Q: What surface does this 84-residue minibinder cover on its target, a nitroreductase family deazaflavin-dependent oxidoreductase from Actinomycetota?

The target sequence is: MSRAPRLPPRWFIRLAWSTHRALYRLTRGRIGLWPPKKGRWGALRLTTTGRRSGQPRSVILAYFEDGPNLVLMAMNGWGEGEPAWWLNLQTHPEATAEIRGGSRRVRGRRAVPAERSLLWERWRAFDADLDAYAARRSTETAVVILEPQ

The starting binder is: EEEEDEELSEEERRLLRRLVERFEREVLRQFPPDLQELIRAAFRKIIRKLIQAGYDEEEVEYWAEKLKRMFRIIAEELEEAEAQ

In silico complex, binder last:
Amino acid sequence: MSRAPRLPPRWFIRLAWSTHRALYRLTRGRIGLWPPKKGRWGALRLTTTGRRSGQPRSVILAYFEDGPNLVLMAMNGWGEGEPAWWLNLQTHPEATAEIRGGSRRVRGRRAVPAERSLLWERWRAFDADLDAYAARRSTETAVVILEPQ
Amino acid sequence: EEEEDEELSEEERRLLRRLVERFEREVLRQFPPDLQELIRAAFRKIIRKLIQAGYDEEEVEYWAEKLKRMFRIIAEELEEAEAQ
Repeated sequence: MSRAPRLPPRWFIRLAWSTHRALYRLTRGRIGLWPPKKGRWGALRLTTTGRRSGQPRSVILAYFEDGPNLVLMAMNGWGEGEPAWWLNLQTHPEATAEIRGGSRRVRGRRAVPAERSLLWERWRAFDADLDAYAARRSTETAVVILEPQ
Repeated sequence: EEEEDEELSEEERRLLRRLVERFEREVLRQFPPDLQELIRAAFRKIIRKLIQAGYDEEEVEYWAEKLKRMFRIIAEELEEAEAQ
């Protein structure tokens, strides 16, 4: 039986990605973002417009592809509340997604119910504990679609 | 910064050592030699801080495995990028 222990502190995730950023700088871009593969998420950089500041805000997120679309989960590190990047997209849906091979303009939206169900099932294949951690959140975890512009 | 790095208990030290050695064997060697110490130090620091935050052995092993998977992916992608 799979056991999903308590979440790590927020700094755990930040330090992991800070290490990734340090490697990116030290390798002059050889360690960067990566595409999804069978059984494995990709990593993209999303730049949104801060809903309060109006300033660009960047974050590295796990993603996979659905045709031309990039698919994200608004997990907030499985903690409560919505991640800032998703709140930003709801106010200003135009954003920039940087993936291996270049940047592109995208428009973010919430997946509609039938779409959400299918994409959640695909994401479950990548993460055996997906349902367990999602169930611990008081609100439904949004599936977010980034459509190319 | 690390001025408050107090000694771990003997049990905690053994856990940290075991997890770092496993990481070294399974993942670290896939990185270029000039990056290995940076990556080892980062992994060790993150796991030590998790132990110091009061997570028990099972919790630490679970999250260490997730962190190890992230580094493995990075190593694989670096190798593929260089093979182009």

A: It covers a largely hydrophobic strip with charged edges. The binder's second helix lies along target Trp11, Phe12, Leu15, Thr19 and Leu23. Its third helix runs from the target's proline-rich loop around Arg6, past Ile31 and Trp34, to the basic Arg30, Lys37, Arg40 and Arg100. All structures and changes in binding here come from computation, not measurement.

Q: The starting binder is the running best. What happens with leucine 35 to asparagine, lysine 49 to leucine and isoleucine 73 to lysine?

A: Predicted affinity decreases, and the candidate is dropped. Binder Leu35 originally touches target Leu23, Lys49 meets target Trp11 and Leu15, and Ile73 meets target Trp34 and Arg40. The candidate cannot be placed reliably, so the cost of making two hydrophobic contacts polar is only an inference.

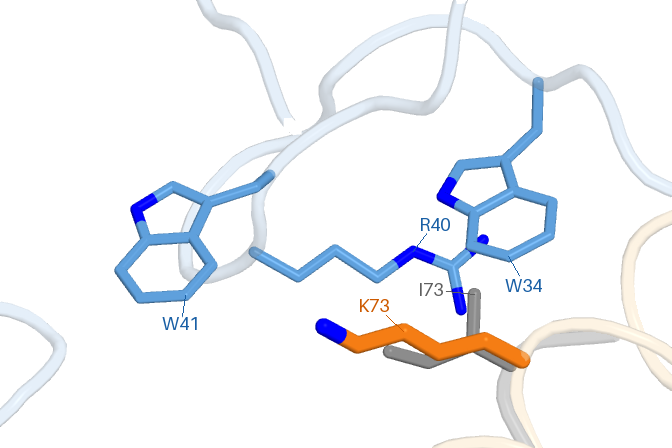
Isoleucine 73 to lysine, with the old side chain gray, the new one orange, and target Trp34, Arg40 and Trp41 blue. Only one of the repeated predictions is pictured each time, with dashes for its possible hydrogen bonds; the text goes by what most predictions agree on, which may be fewer bonds.

Q: What about glutamate 58 to aspartate?

A: Predicted affinity holds about level. Neither acid makes a lasting target contact from this third-helix position, so shortening it probably disturbs little. The running best stays.

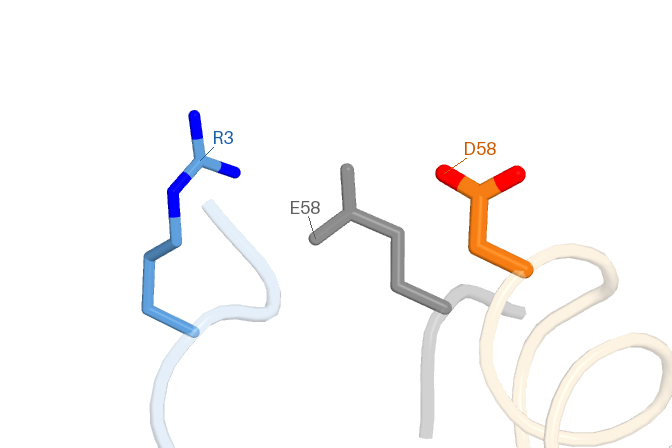
Glutamate 58 to aspartate, with target Arg3.

Q: And lysine 49 to valine with tyrosine 55 to valine?

A: Predicted affinity is essentially unchanged, and neither is kept. Val49 still meets target Trp11 and Leu15. In the binder's loop, Val55 gives up tyrosine's contacts with target Arg6, Pro8 and Pro9 and its hydrogen bond to the Leu7 backbone. New contacts, including binder Tyr62 against target Arg6, may compensate.

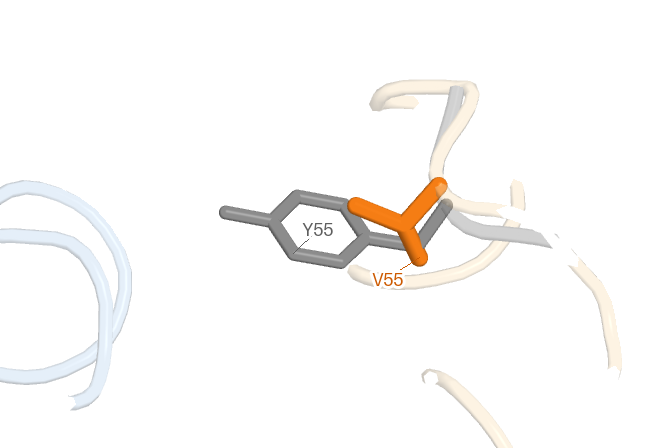
Tyrosine 55 to valine, with the old binder overlaid on the new pose and no target residue near enough to draw.

Q: How do tyrosine 62 to arginine and glutamate 82 to histidine fare?

A: They decrease predicted affinity and are discarded. Tyr62 ordinarily touches target Pro5 and Tyr133 and hydrogen-bonds to Asp129, while binder Glu82 forms a salt bridge with target Arg30. Either loss could matter, but there is no dependable model of the new complex.

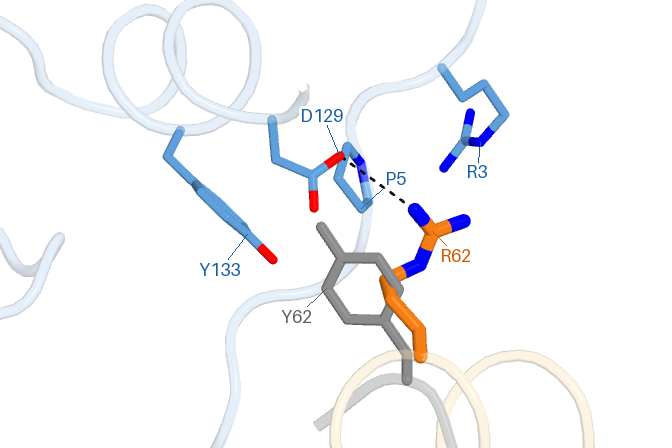
Tyrosine 62 to arginine, with target Arg3, Pro5, Asp129 and Tyr133.

Q: What does glutamate 80 to aspartate do?

A: It leaves predicted affinity about the same. The shorter acid preserves the salt bridge with target Lys37, although binder Ile74 loses touch with target Ile31. Glu80 stays.

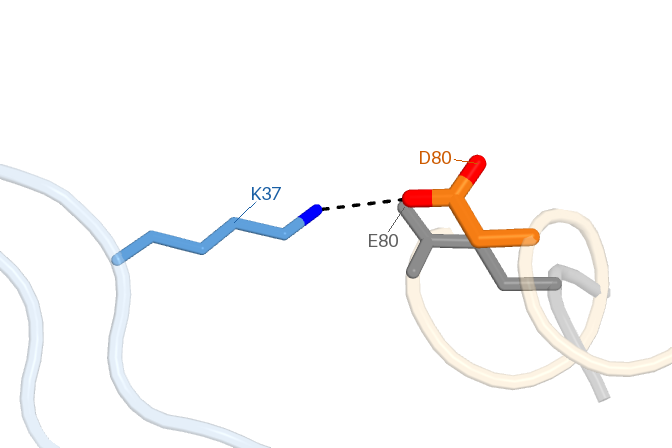
Glutamate 80 to aspartate, with target Lys37.

Q: What about arginine 69 to tyrosine with methionine 70 to isoleucine?

A: Predicted affinity hardly moves, so neither is adopted. Arg69 only grazes target Gly39, Trp41 and Phe126, and tyrosine finds no stable partner. Ile70 loses methionine's contact with target Ala16 and just brushes Trp41. Neither original side chain seems to contribute much.

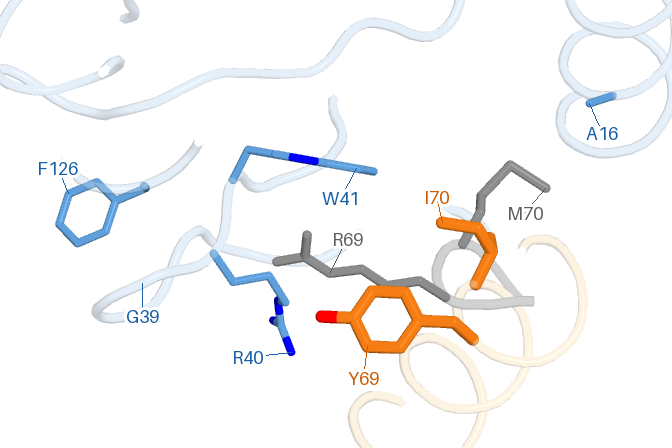
Arginine 69 to tyrosine and methionine 70 to isoleucine, with target Ala16, Gly39, Arg40, Trp41 and Phe126.

Q: And isoleucine 74 to phenylalanine?

A: Predicted affinity increases, making this the running best. From the third helix, Phe74 keeps isoleucine's contacts with target Ile31 and Trp34 and also reaches His20 and Leu23. The larger ring probably fills space between the target's helix and the following loop. As the only mutation, it earns the credit.

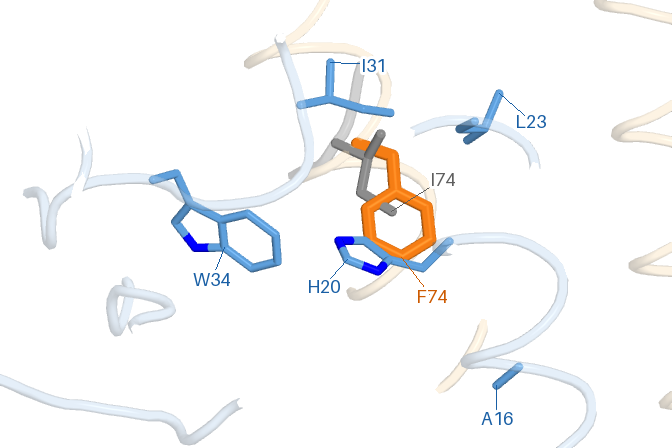
Isoleucine 74 to phenylalanine, with target Ala16, His20, Leu23, Ile31 and Trp34.

Q: What comes of isoleucine 46 to methionine with lysine 49 to arginine?

A: The pair increases predicted affinity and is carried forward. Met46 adds target Ala16 to the existing Phe12 and Leu15 contacts, while binder Arg49 keeps target Trp11 but loses Leu15. Binder Leu67 also reaches target Phe12. Flexible methionine may fit this hydrophobic face better than branched isoleucine, though neither mutation is isolated.

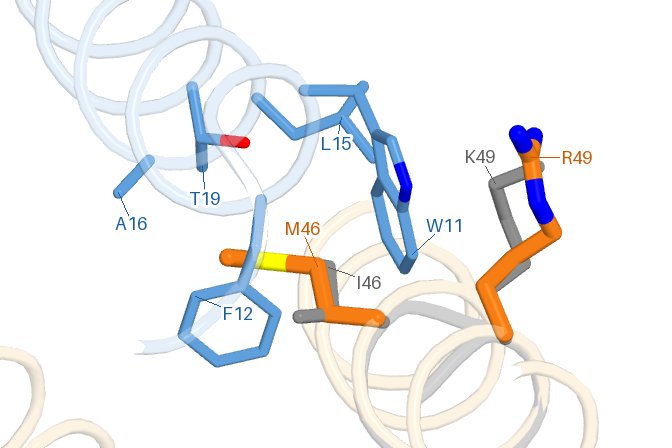
Isoleucine 46 to methionine and lysine 49 to arginine, with target Trp11, Phe12, Leu15, Ala16 and Thr19.

Q: How about leucine 50 to tyrosine and glutamate 82 to tyrosine?

A: Predicted affinity decreases sharply, and the running best stands. Leu50 normally nestles against target Pro8 and Phe12, and binder Glu82 pairs with target Arg30. No trustworthy arrangement emerges for the candidate. Crowding at position 50 and the missing charge at 82 are both plausible causes.

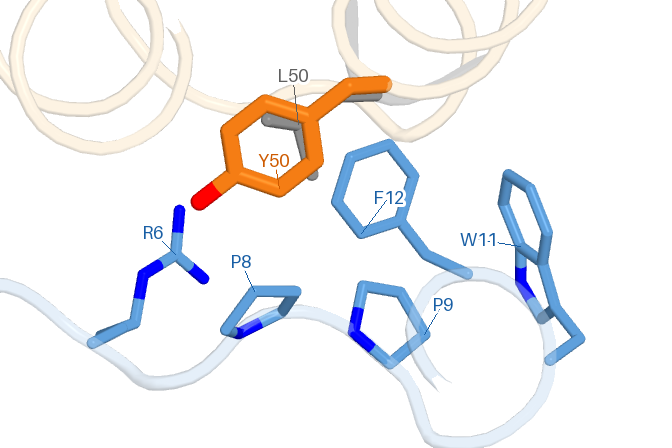
Leucine 50 to tyrosine, with target Arg6, Pro8, Pro9, Trp11 and Phe12.

Q: And tyrosine 62 to histidine with glutamate 80 to tryptophan?

A: There is no clear change in predicted affinity, and neither is retained. His62 keeps target Pro5 but loses the hydrogen bond to Asp129. Binder Trp80 trades the salt bridge with target Lys37 for contact with Arg100. A new bridge from binder Lys66 to target Asp127 may offset the losses.

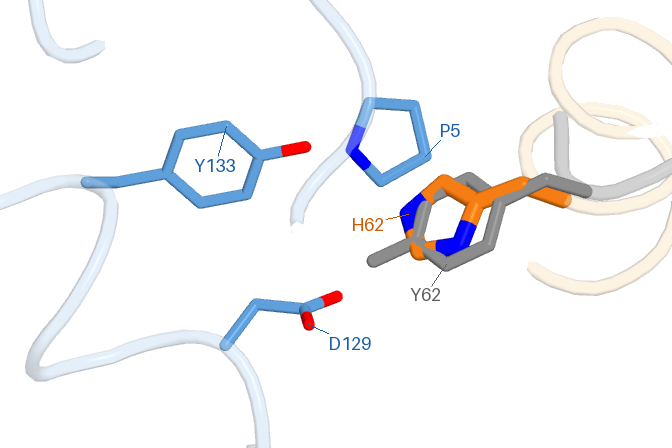
Tyrosine 62 to histidine, with target Pro5, Asp129 and Tyr133.

Q: What follows from glutamate 24 to phenylalanine and methionine 70 to tyrosine?

A: Predicted affinity increases, and both join the running best. Met70 has no persistent contact by now, whereas Tyr70 rests against target His20 and hydrogen-bonds to it. Binder position 24, in the first helix, stays off the target either way. Tyrosine's ring and hydroxyl offer the likelier explanation, but the two effects are not separated.

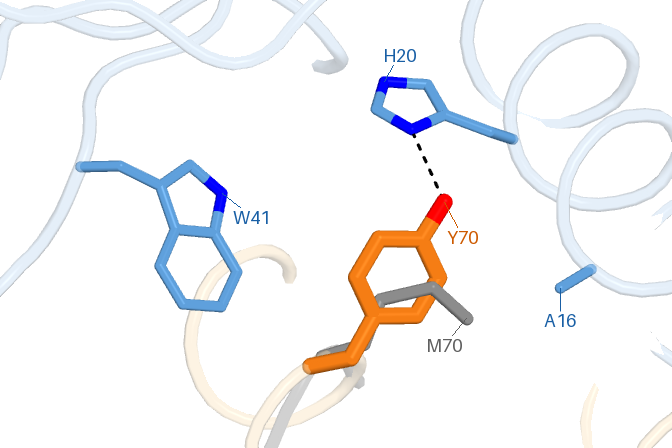
Methionine 70 to tyrosine, with target Ala16, His20 and Trp41.

Q: What about leucine 50 to phenylalanine with tyrosine 55 to alanine?

A: This candidate decreases predicted affinity and is set aside. Phe50 keeps target Phe12 but exchanges Pro8 for Pro9 and Trp11. Binder Ala55 loses tyrosine's contacts from target Arg6 through Pro9, and binder Gly54 loses its backbone hydrogen bond to target Arg6. Since valine is tolerated at 55 in an earlier candidate, bulk at 50 may be responsible, though alanine could also be too small.

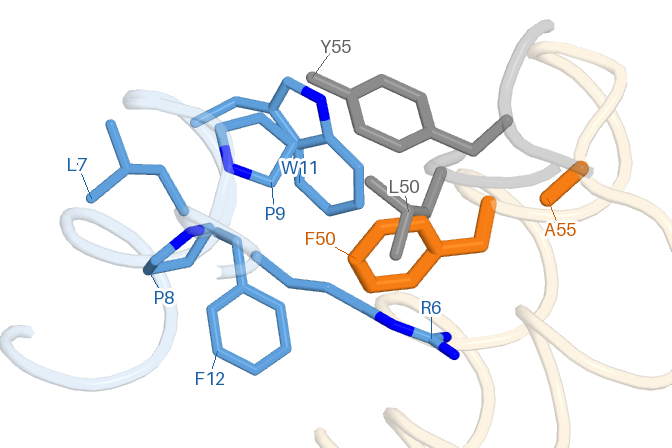
Leucine 50 to phenylalanine and tyrosine 55 to alanine, with target Arg6 through Pro9, Trp11 and Phe12.

Q: And alanine 81 to leucine?

A: Predicted affinity stays roughly where it is. Leucine leans on target Arg30, which alanine only skims, but this peripheral contact apparently adds little. Ala81 remains.

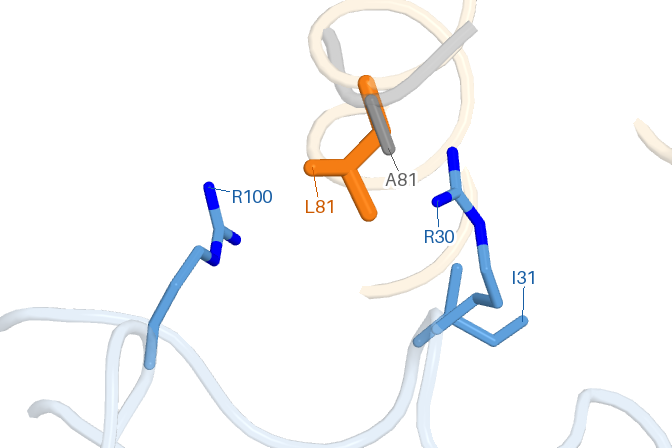
Alanine 81 to leucine, with target Arg30, Ile31 and Arg100.

Q: How do glutamate 7 to glycine, phenylalanine 23 to leucine and lysine 68 to phenylalanine fare?

A: Together they increase predicted affinity, giving a new running best. None of these binder positions steadily contacts the target, before or after. Binder Tyr70 gains a hydrogen bond to the target's Ala16 backbone, while binder Glu77 loses its bridge to target Lys37. The contacts do not clearly explain the gain.

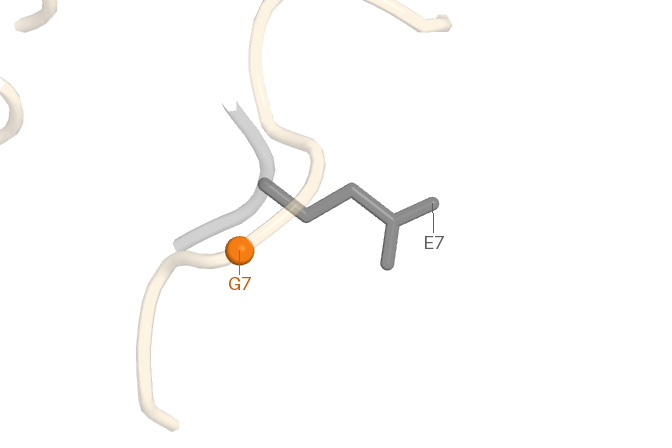
Glutamate 7 to glycine, with no target residue near enough to draw.

Q: What happens with phenylalanine 31 to isoleucine and arginine 49 to glutamine?

A: Predicted affinity decreases, so both are rejected. Binder position 31 loses a faint contact with target Ile31, and binder Gln49 touches target Trp11 as arginine does. Arginine's positive charge may suit that aromatic ring better, but uncharged valine is tolerated earlier, so the cause remains unclear.

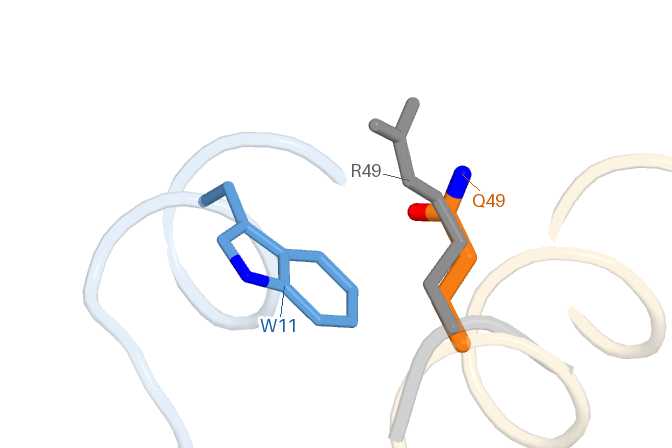
Arginine 49 to glutamine, with target Trp11.

Q: And arginine 49 to lysine with tryptophan 63 to methionine?

A: Predicted affinity is much the same, and the running best is unchanged. Lys49 still meets target Trp11. Binder Met63 keeps target Leu7 and Pro8 but loses Tyr133 and the hydrogen bond to the Arg6 backbone. New second-helix contacts, such as binder Leu38 with target Ala22, may make up the difference.

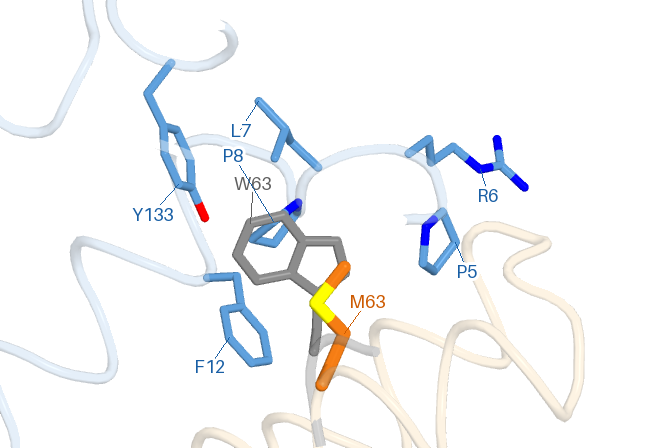
Tryptophan 63 to methionine, with target Pro5 through Pro8, Phe12 and Tyr133.

Q: What about tyrosine 62 to glutamine, arginine 69 to glutamate and phenylalanine 74 to isoleucine?

A: A large decrease in predicted affinity rules this candidate out. Ile74 loses target His20 and Gly32. Binder Gln62 keeps target Pro5 but swaps the Asp129 hydrogen bond for one to the Arg3 backbone, and binder Glu69 loses a glancing contact with target Phe126. Undoing the favorable phenylalanine probably contributes, though the other mutations may add to the damage.

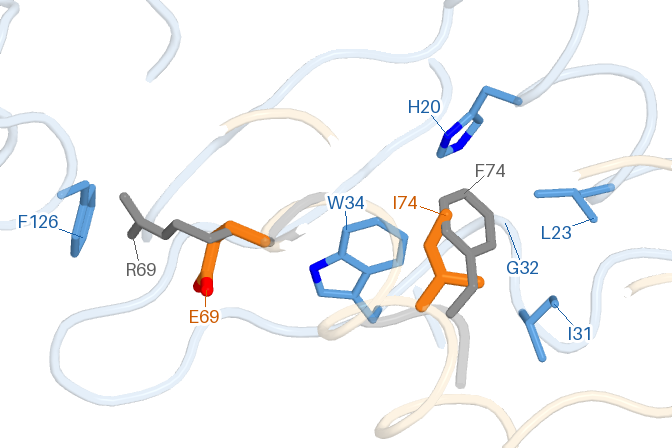
Phenylalanine 74 to isoleucine and arginine 69 to glutamate, with target His20, Leu23, Ile31, Gly32, Trp34 and Phe126.

Q: What does tyrosine 62 to glutamate do?

A: It leaves predicted affinity about level and is not kept. Glu62 holds on to target Pro5 without tyrosine's hydrogen bond to Asp129, which instead forms a salt bridge with binder Lys66. That hydrogen bond therefore looks replaceable.

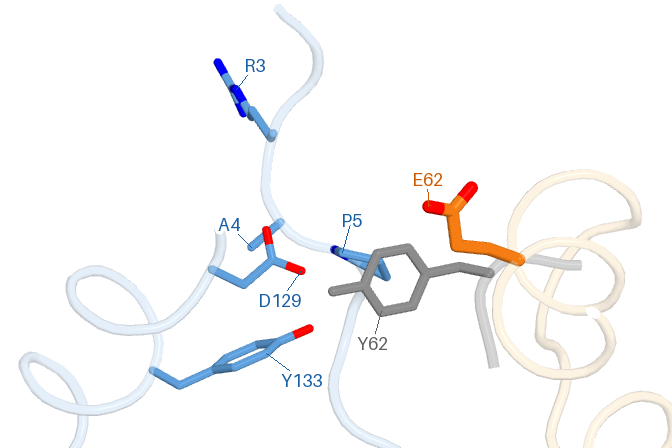
Tyrosine 62 to glutamate, with target Arg3, Ala4, Pro5, Asp129 and Tyr133.

Q: And lysine 45 to tyrosine with tryptophan 63 to leucine?

A: Predicted affinity shows little change, so neither is taken up. Tyr45 touches target Leu15 just as lysine does. Binder Leu63 retains only target Pro8, losing Leu7, Tyr133 and the Arg6 backbone hydrogen bond. Added contacts with target Pro9, Ala22 and Leu23 may compensate.

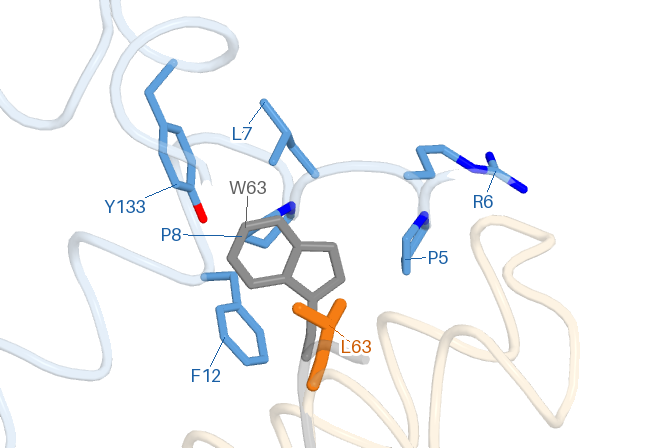
Tryptophan 63 to leucine, with target Pro5 through Pro8, Phe12 and Tyr133.

Q: Which design is best overall?

A: It is the binder carrying Gly7, Leu23, Phe24, Met46, Arg49, Phe68, Tyr70 and Phe74. Its predicted affinity is far higher than the starting binder's, and its interface is modelled with confidence.

Its sequence is: EEEEDEGLSEEERRLLRRLVERLFREVLRQFPPDLQELIRAAFRKMIRRLIQAGYDEEEVEYWAEKLFRYFRIFAEELEEAEAQ

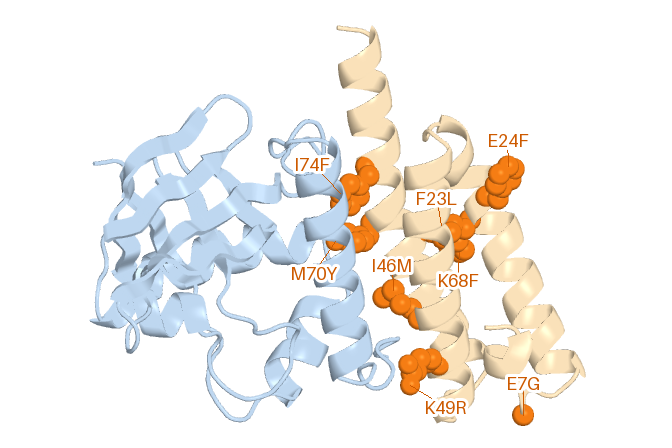
The whole final complex, with the target pale blue, the binder pale orange and side chains that differ from the start as orange spheres.

Q: What does this target want from a binder?

A: The predictions favor hydrophobic coverage of the target helix from Trp11 to Leu23 and its neighboring loops. The clearest preference is phenylalanine at binder position 74, spanning target His20, Leu23, Ile31 and Trp34. With support only from combined mutations, they also favor flexible methionine at 46 against target Phe12, Leu15 and Ala16, hydrogen-bonding tyrosine at 70 beside target His20, and arginine or lysine at 49 against target Trp11.

At the edges, the favored binder keeps acids at 59, 76, 77 and 80, facing target Arg6, Lys37, Arg40 and Arg100. Binder Tyr55, Tyr62 and Trp63 cover the proline-rich loop, though each accepts some smaller replacements at little predicted cost.

The predictions argue against aromatic bulk in place of binder Leu50, polar residues at 35 and 73, loss of the acid at 82, and a return to isoleucine at 74. Only the comparison at 74 is isolated, so the other warnings are less certain.